Mutating an antibody Fv against CutA

The target is the divalent cation tolerance protein CutA from Flavobacteriaceae: MVLVHIICNSSEQATRIVDFLIEERLMLNALVSDKLLYKQRRNDEKESFEQTLIMGTTKALLFTKINERIQRKFIKNPPLIYAMPIIYMDEKQSKNLRKKTEKA

The starting Fv, numbered sequentially along each chain, is: VH: EVQLVQSGAEVKKPGASVKVSCKASGYKFLHYQLHWVRQAPGQGLEWIGGISPVFGTAKYRQKFQGRVTMTADTSTSTVYMELSSLRSEDTAVYYCARFYPHDSDPDDDDDTGVWGQGTLVTVSS VL: DVQVTQSPSSLSASVGDRVTITCRSSQSVTDRNGINLLSWYLHKPGKAPQLLIYEASSRASGVPDRFSGSGSGTDFTLTISSLQPEDFATYYCMQDFNSIPTFGQGTKVEIK

The predicted pose of the binder on its target:
């Protein structure tokens, strides 16, 4: 099981991605956090952006498919996507996630 | 076809309020922000504020903070802008607009900006 | 707030002329992926504004090839390569960095 983070360029992008992933059964559920400060260095200058974060759980084997589908859909302005392993998950929650997401 | 259809012209007295509606059709209402822009006679375009229908949250230009309220009704795909404590300088044509979404697929039919037809609000004694 | 300033405020031109309008922002309007969040609009009295250029240089659907946009960061240009009778209008740049739009003051293009 993994926790997937998707750092979206806008709340609009985040909404479209969440709806897509849930409809396709690639993710069970998601939390969306808006108005986040994102800082980066570009050309030796610090820049700040307002971004939207998606946090959702899914099967580890679905992550590659999620990344592929999203990168293919948002070629010009892709979000940042990464995943972290979930060390522990309640057995009932784990069974529910496996039942309600696409088989890998 | 993506469309934004606004309510009709209004005549108001100073100190009153006006509520303008903007009904969206032809796209997924919750996926896009809607904005309000006005043009007073002899003036340029001025952004008033915008709303995210999915979050029900709005941002307002500082000059309008405290006088403007934007709301969304997802059941009718309609956004409302209410401007209170009207003054003669609030006489303008008010537009609702969906701006170009910078994260669109190049082949998406929704990749162009869409504007409503405009609503004339006249504030006079 | 990000401010945008257009130049000139107005101009007179003849059909067939090349027209150049500039837009300068008070700070960079480039997003995390390098997309320039600057658009150009055409506005005629009694009509809603019409999008011409988005992302600094991309033409909107149905916009003629004579319209082109260029620039990045803080300095942007709209060029009309050969002015047509229907192009006499007021032109606006708009930035929407962090989803907080601001418009330039406008450039009125009049027939000479």
């Amino acid at each position: 099981m993994v926790l997937v983070h998707i750092i979206c360029n806008s709340s609009e992008q985040a909404t479209r991605i969440v709806d897509f992933l849930i409809e396709e059964r690639l993710m069970l559920n998601a939390l969306v956090s808006d108005k986040l400060l994102y800082k980066q260095r570009r050309n030796d200058e610090k820049e700040s952006f307002e971004q939207t974060l998606i946090m959702g759980t899914t099967k580890a084997l679905l992550f590659t498919k999620i990344n592929e589908r999203i990168q293919r859909k948002f070629i010009k302005n892709p979000p940042l996507i990464y995943a972290m392993p979930i060390i522990y998950m309640d057995e009932k929650q784990s069974k529910n996630l496996r039942k309600k997401t696409e088989k890998a | 076809e993506v469309q934004l259809v606004q309510s009709g012209a209004e005549v108001k007295k100073p100190g009153a309020s006006v509520k303008v509606s903007c009904k969206a059709s032809g796209y997924k209402f919750l996926h896009y922000q809607l904005h309000w822009v006005r043009q007073a006679p002899g003036q340029g375009l001025e952004w008033i504020g915008g709303i995210s229908p999915v979050f029900g949250t709005a941002k307002y230009r500082q000059k309008f903070q405290g006088r403007v309220t934007m709301t969304a009704d997802t059941s009718t795909s309609t956004v409302y802008m209410e401007l209170s404590s009207l003054r003669s300088e609030d006489t303008a044509v008010y537009y609702c607009a969906r701006f170009y979404p910078h994260d669109s697929d190049p082949d998406d039919d929704d990749d162009t900006g869409v504007w409503g037809q405009g609503t004339l609000v006249t504030v006079s004694s | 707030d990000v401010q945008v300033t257009q130049s000139p405020s107005s101009l007179s031109a003849s059909v067939g002329d090349r027209v150049t309008i500039t837009c300068r922002s008070s700070q960079s309007v480039t997003d995390r992926n390098g997309i320039n969040l600057l658009s150009w609009y055409l506005h005629k009295p009694g009509k809603a504004p019409q999008l011409l250029i988005y992302e600094a240089s991309s033409r909107a659907s149905g916009v003629p090839d004579r319209f082109s946009g260029s620039g990045s960061g803080t300095d942007f240009t709209l060029t009309i390569s050969s002015l047509q009778p229907e192009d006499f209008a007021t032109y606006y740049c708009m930035q929407d960095f962090n989803s907080i739009p601001t418009f330039g003051q406008g450039t009125k293009v009049e027939i000479k």

All structures here are computed, so every effect on binding is a prediction rather than a measurement.

VH Ser104, in CDR-H3, only grazes target Lys76. What does removing its side chain with S104G do?

Result: Predicted affinity increases, and this variant becomes the reference. VH Gly104 forms a main-chain hydrogen bond with target Ile75, and the backbones of VH His102 and Asp103 gain bonds to target Asn77 and Gln13, respectively. Glycine probably lets the loop settle against the target, outweighing the lost bonds from VH Tyr100 to target Lys76 and from VL Asn33 to target Asn9.

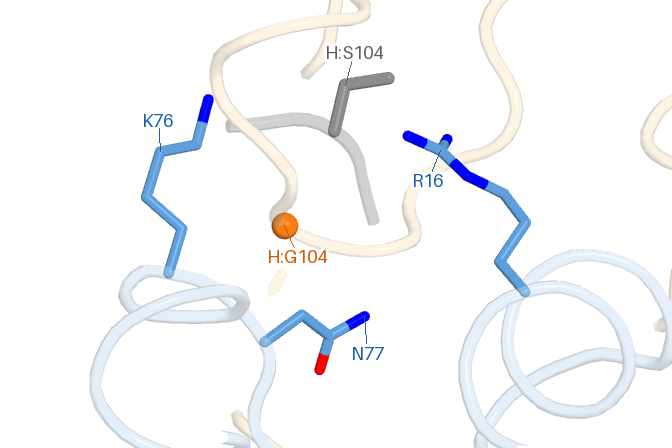
VH S104G is shown with the old side chain in gray, the new residue in orange, and target Arg16, Lys76 and Asn77 in blue. The close-ups each come from a single predicted structure, whose polar contacts are dashed; the discussion ignores those that don't recur across predictions.

In the same loop, VH Pro106 makes marginal contact with target Lys73. How does P106V compare with the reference?

Result: The predicted effect is neutral, and proline stays. Valine packs against target Lys73 and makes a backbone hydrogen bond with it, but the bond between VH Gly104 and target Ile75 disappears. The loop seems to trade one anchor for another.

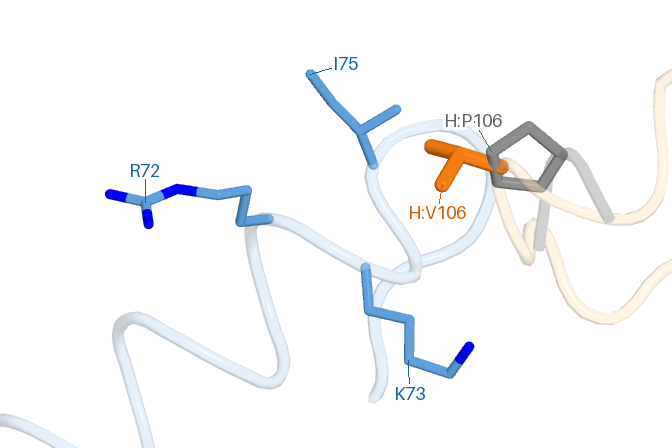
VH P106V is shown beside target Arg72, Lys73 and Ile75.

VL Asn98, in CDR-L3, lies against target Phe49 and Glu50 and hydrogen-bonds to the latter's backbone. What follows from N98L?

Result: The mutation is expected to hurt and is dropped. Leucine touches the same residues, but its side chain cannot form the hydrogen bond. The amide apparently supplies something that similar bulk cannot replace.

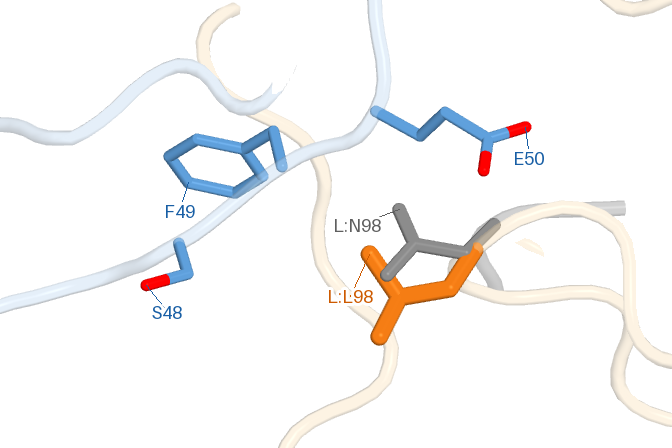
VL N98L is shown with target Ser48, Phe49 and Glu50.

VL Arg32, in CDR-L1, rests against target Tyr38, Phe49 and Leu80. It hydrogen-bonds to target Asn9, Gln51 and the Ile7 backbone, while its own backbone bonds to target Arg42. What is the effect of R32K?

Result: Predicted affinity decreases, so arginine remains. Lysine keeps most of these partners but loses target Ile7 and Leu80. Its compact charge may suit this partly hydrophobic site less well than the flat, spread-out charge of a guanidinium group.

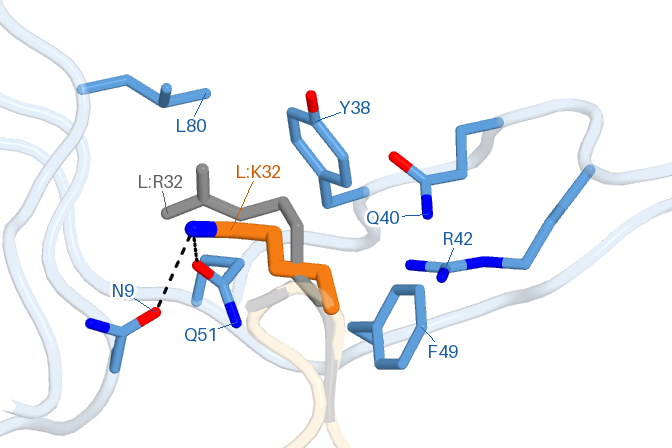
VL R32K is shown among target Asn9, Tyr38, Phe49, Gln51 and Leu80.

VH Asp103 forms a salt bridge with target Arg16 and contacts Gln13 and Phe74, while VH Asp105 pairs with target Arg16 and Lys73. VL Asn33 hydrogen-bonds to target Asn77 and the Pro78 backbone. How does VH D103K/D105Q fare together with VL N33M?

Result: The predicted effect is strongly negative, and the reference stands. The variant cannot be placed reliably on the target, so its contacts are unknown. Removing acids from a basic patch and adding a lysine is a plausible cause, although the loss of the VL amide may also contribute.

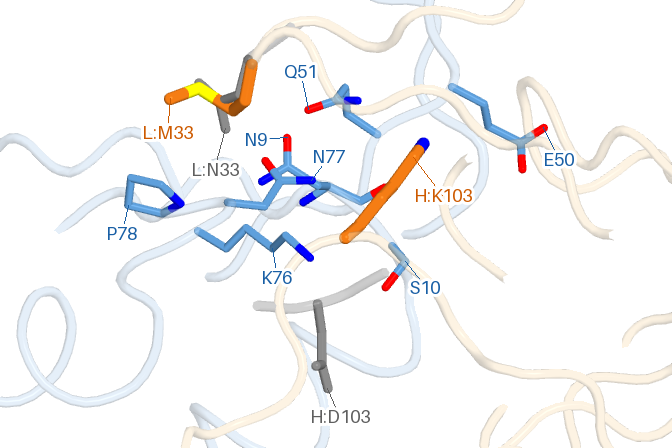
VH D103K and VL N33M are shown with target residues including Asn9, Lys76, Asn77 and Pro78.

VH Leu30, in CDR-H1, brushes target Thr15, and VH Phe55, in CDR-H2, covers target Ser11, Val32 and Asp34. VL Asp31 hydrogen-bonds to target Asn77. What happens with VH L30N/F55L plus VL D31N?

Result: This combination is expected to help, and it becomes the reference. The VH Asn30 backbone bonds to target Thr15, VH Leu55 fits against target Thr15, Val32 and Asp34, and VL Asn31 keeps the bond to target Asn77. VH His31 and Tyr32 gain contacts with target Arg16, though VH Asp105 loses its salt bridge there. A closer fit along this target helix may explain the gain, but no single mutation can take the credit.

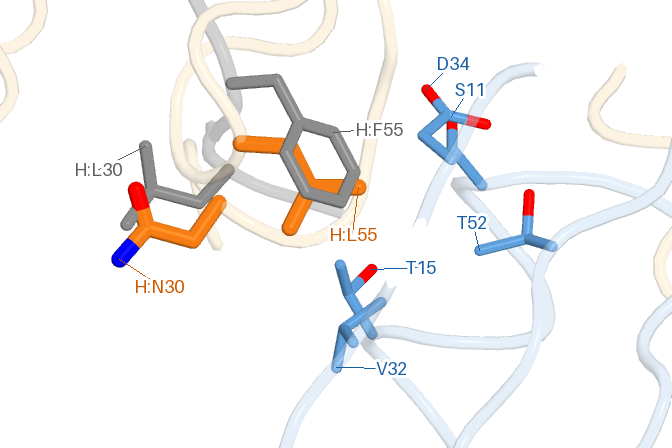
VH L30N/F55L is shown near target Ser11, Thr15, Val32 and Asp34.

VL Arg32 now bonds to target Asn9, Gln51 and Arg42 and lies against Tyr38, Gln40, Phe49 and Leu80. What does R32M do?

Result: Predicted affinity is essentially unchanged, and arginine is retained. Methionine gives up the hydrogen bonds but still packs against target Tyr38, Phe49 and Leu80. Taken with the lysine variant, this suggests that filling the hydrophobic site matters more than carrying a positive charge.

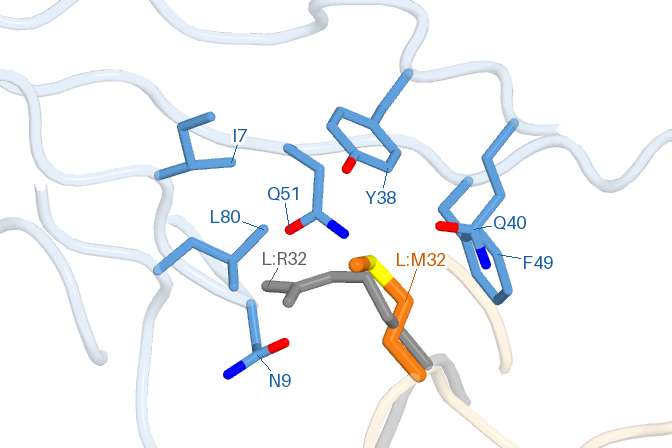
VL R32M is shown among target Asn9, Tyr38, Phe49, Gln51 and Leu80.

VH Gln33 hydrogen-bonds to target Ser11 and, through its backbone, to Glu12. VH Leu55 touches target Thr15, Val32 and Asp34, whereas VL Ile100 has no stable partner. How does VH Q33D/L55F with VL I100R compare?

Result: The predicted effect is negative, and none of these mutations is kept. VH Asp33 loses the bond to target Ser11 and places a negative charge near target Glu12. VH Phe55 touches target Ser11 and Val32 but not Thr15 or Asp34, and nearby VH Thr57 and Ala58 lose their bonds to target Asp34 and Lys35. VL Arg100 finds no lasting contact. Charge repulsion and a disturbed CDR-H2 are both plausible causes.

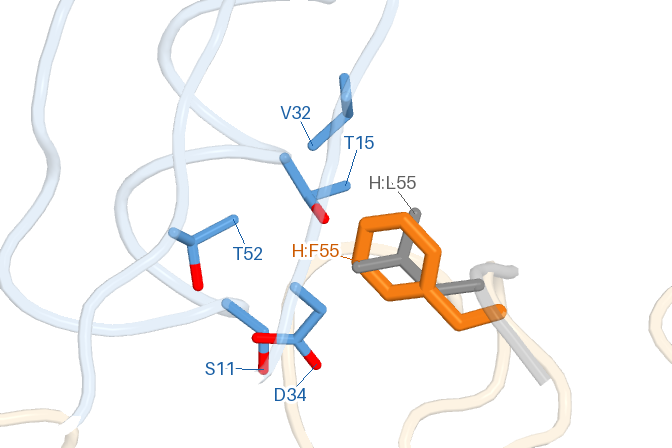
VH L55F is shown with target Ser11, Thr15, Val32 and Asp34.

VH Val54, in CDR-H2, leans on target Thr15. What comes of V54S?

Result: No clear change in affinity is predicted, so valine stays. Serine sits against target Asp19 instead. VH Asn30 gains hydrogen bonds to target Asp19 and Glu23, while VH His31 loses its bond to Asp19 and VH Gln33 its backbone bond to target Glu12. The gains and losses appear to cancel.

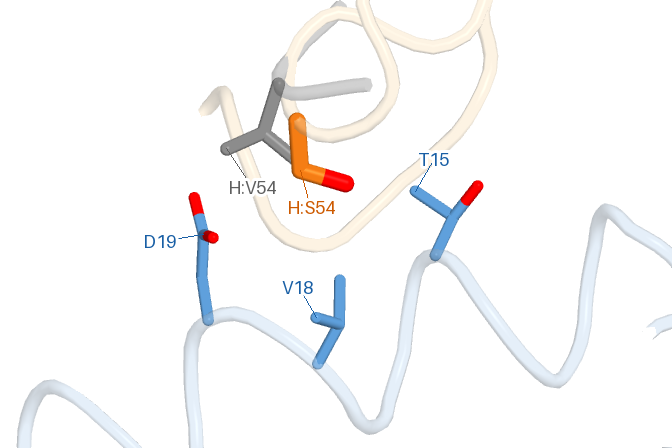
VH V54S is shown near target Thr15, Val18 and Asp19, with the old binder overlaid on the new pose.

VH Tyr32 packs against target Arg16, and VH Ser52 just reaches target Ser11. What is the effect of Y32N/S52Y?

Result: The pair is expected to hurt and is set aside. VH Asn32 touches target Glu12 and bonds to Arg16, while VH Tyr52 touches target Ser11 and bonds to Thr15. However, VH Val54 and Leu55 lose their packing against target Thr15, and the leucine also leaves target Val32. The bulky new tyrosine may displace these neighbors, though its role cannot be separated from that of Y32N.

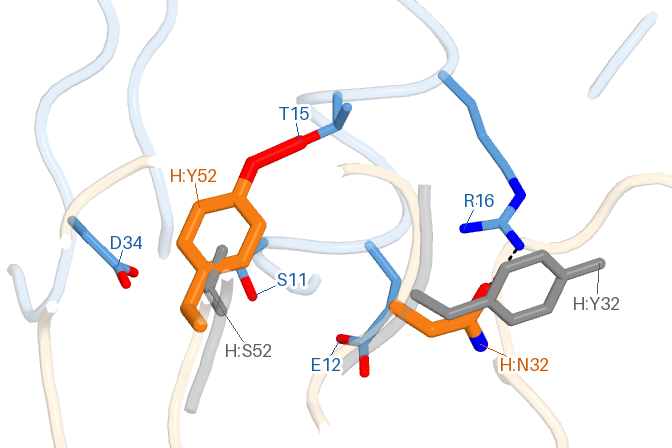
VH Y32N/S52Y is shown beside target Ser11, Glu12, Thr15 and Arg16.

VL Phe97, in CDR-L3, rests on target Phe49. What does adding a hydroxyl through F97Y do?

Result: Predicted affinity decreases, and phenylalanine is kept. Tyrosine still meets target Phe49 and gains no hydrogen bond to the target. Contacts elsewhere shift in both directions and do not clearly explain the decrease.

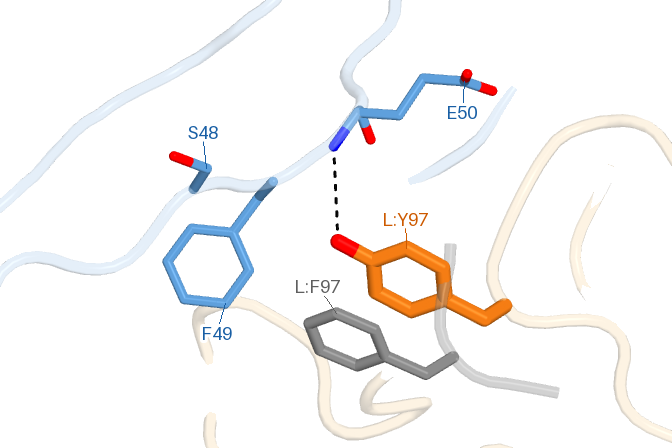
VL F97Y is shown with target Ser48, Phe49 and Glu50.

VH His31, in CDR-H1, lies against target Arg16 and Asp19, bonding to the former through its backbone and to the latter through its side chain. How does H31W fare?

Result: The mutation is expected to make little difference and is not carried forward. Tryptophan still packs against target Arg16 and bonds to Asp19. Both rings offer an NH donor, which probably lets them do much the same job.

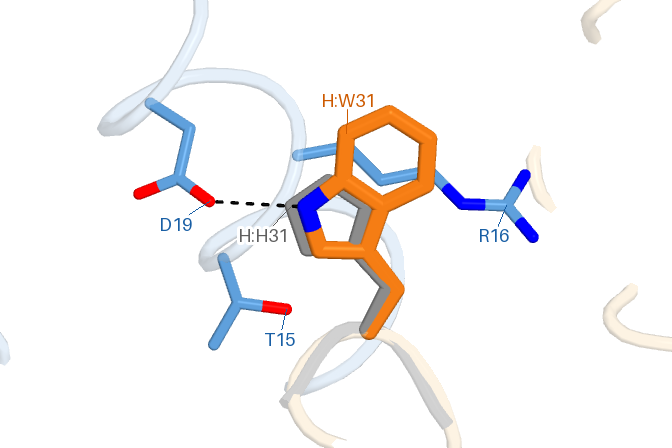
VH H31W is shown next to target Thr15, Arg16 and Asp19.

VL Arg32 still spans target Tyr38, Gln40, Phe49 and Leu80, with bonds to Asn9, Gln51 and Arg42. What follows from R32D?

Result: Predicted affinity decreases sharply, and the reference is unchanged. Aspartate only skims target Tyr38, Gln40 and Arg42, and the binder shifts, with VH Leu55 losing target Thr15 and Asp34. Since neutral methionine is tolerated, the likely problem is a short, acidic side chain that cannot fill the hydrophobic site.

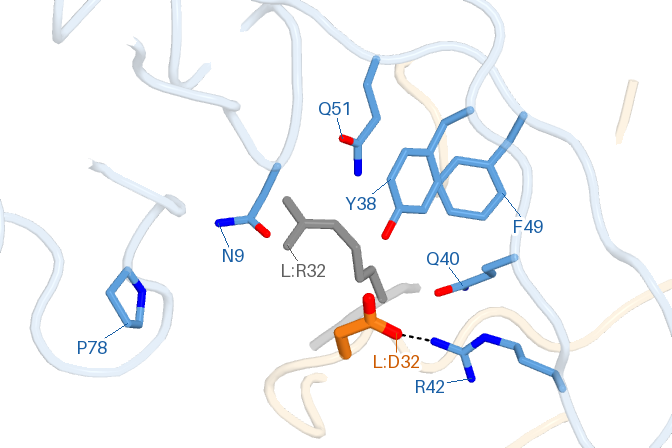
VL R32D is shown among target Tyr38, Gln40, Arg42 and Phe49.

Neither VL Ile100 nor VL Pro101, in CDR-L3, touches the target consistently. What happens with I100R/P101G?

Result: The predicted effect is positive, making this variant the reference. VL Arg100 forms a salt bridge with target Glu50, VL Gly101 makes no stable contact, and VH Ser52 gains a hydrogen bond to target Ser11. The same arginine finds no partner in the earlier variant that retains the proline, so glycine may free the loop to aim it. That remains an inference, because the earlier variant also carries VH mutations.

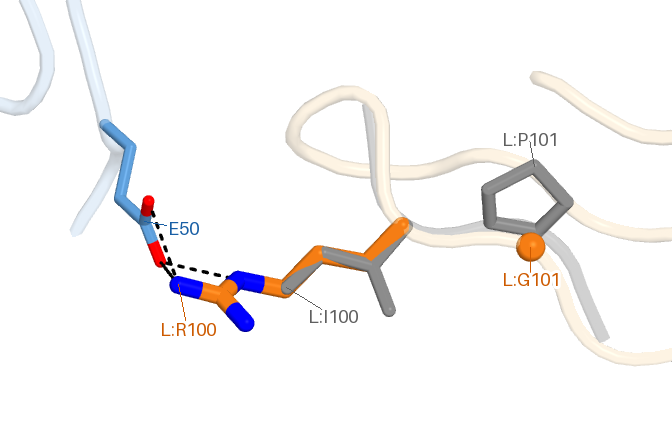
VL I100R/P101G is shown with target Glu50.

VL Arg32 bonds to target Asn9 and Gln51 and packs against Tyr38, Gln40, Phe49 and Leu80. VL Asn33 bonds to target Asn77 and the Pro78 backbone, and framework residue VL Tyr54 lightly touches target Lys76. How does R32Q/N33D/Y54F compare?

Result: These mutations are expected to hurt greatly and are discarded. VL Gln32 touches target Asn9 and Phe49 and makes a backbone bond to Arg42, but misses Tyr38, Gln51 and Leu80. VL Asp33 bonds to target Asn9 in place of Asn77 and Pro78, and VL Phe54 has no steady partner. A loosened CDR-L1 is the likely cause, though the individual effects are unresolved.

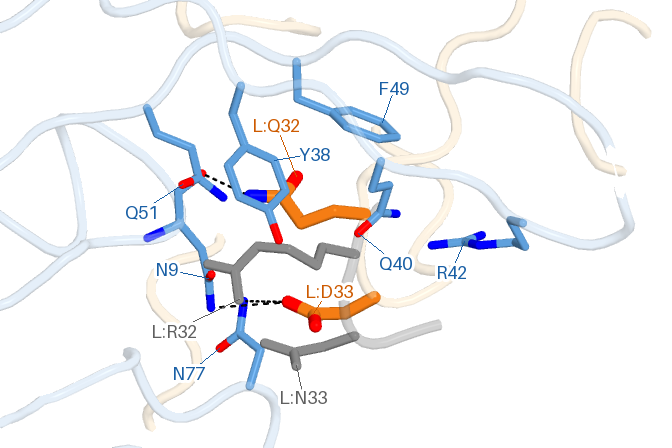
VL R32Q/N33D is shown among target Asn9, Tyr38, Phe49, Gln51 and Asn77.

VH Val54 contacts target Thr15, and VH Leu55 fits among target Ser11, Thr15, Val32 and Asp34. What does V54T/L55F do?

Result: Predicted affinity decreases, so the reference holds. Threonine maintains the contact with target Thr15, but phenylalanine reaches only target Ser11 and Val32, and VH Asn30 and His31 lose their contacts with Thr15. Every comparison at VH position 55 favors the design with leucine, suggesting that the ring fits less well, although other mutations always accompany the exchange.

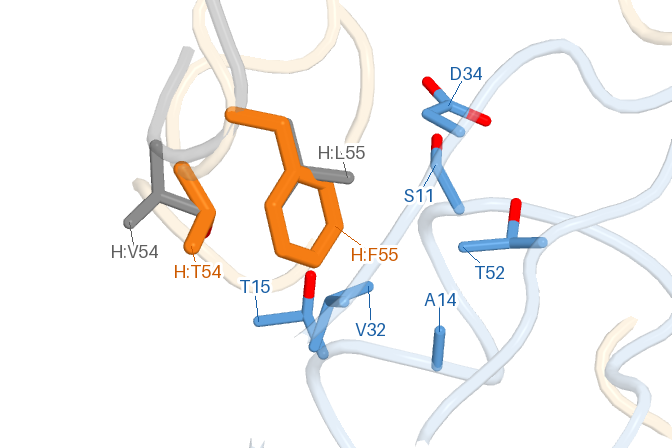
VH V54T/L55F is shown near target Ser11, Thr15, Val32 and Asp34.

The best design overall carries VH L30N/F55L/S104G and VL D31N/I100R/P101G. Its interface is modeled with confidence, and its predicted binding is far better than that of the starting Fv. Its sequence is: VH: EVQLVQSGAEVKKPGASVKVSCKASGYKFNHYQLHWVRQAPGQGLEWIGGISPVLGTAKYRQKFQGRVTMTADTSTSTVYMELSSLRSEDTAVYYCARFYPHDGDPDDDDDTGVWGQGTLVTVSS VL: DVQVTQSPSSLSASVGDRVTITCRSSQSVTNRNGINLLSWYLHKPGKAPQLLIYEASSRASGVPDRFSGSGSGTDFTLTISSLQPEDFATYYCMQDFNSRGTFGQGTKVEIK

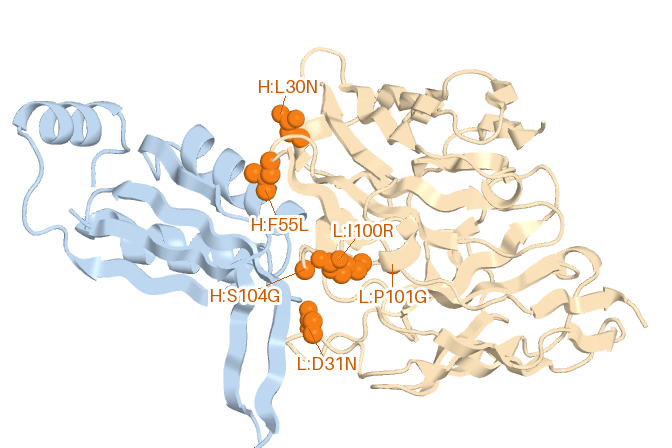
The whole final complex is shown with the target in pale blue, the binder in pale orange, and side chains that differ from the start as orange spheres.

On the VH side, the predictions favor an acidic CDR-H3, with Asp103, Asp105, Asp108 and Asp109 facing the basic patch of target Arg16, Lys73 and Lys76, and with glycine at 104 allowing backbone pairing. Along the target helix from Ser11 to Asp19, they favor a ring with a hydrogen-bond donor at VH 31 and, on the evidence of combined mutations, a neutral amide at VH 33, a small residue at VH 52 and leucine at VH 55.

On the VL side, they favor arginine or methionine at 32 to reach target Tyr38, Phe49 and Leu80, asparagines at 33 and 98 to bond to the target backbone, and phenylalanine at 97 against target Phe49. Arginine at VL 100, together with glycine at 101, adds a salt bridge to target Glu50. The predictions argue against aspartate or lysine at VL 32, tyrosine at VL 97 and leucine at VL 98. They also disfavor combinations that strip acids from CDR-H3, put an acid beside target Glu12, or crowd CDR-H2 with aromatic rings.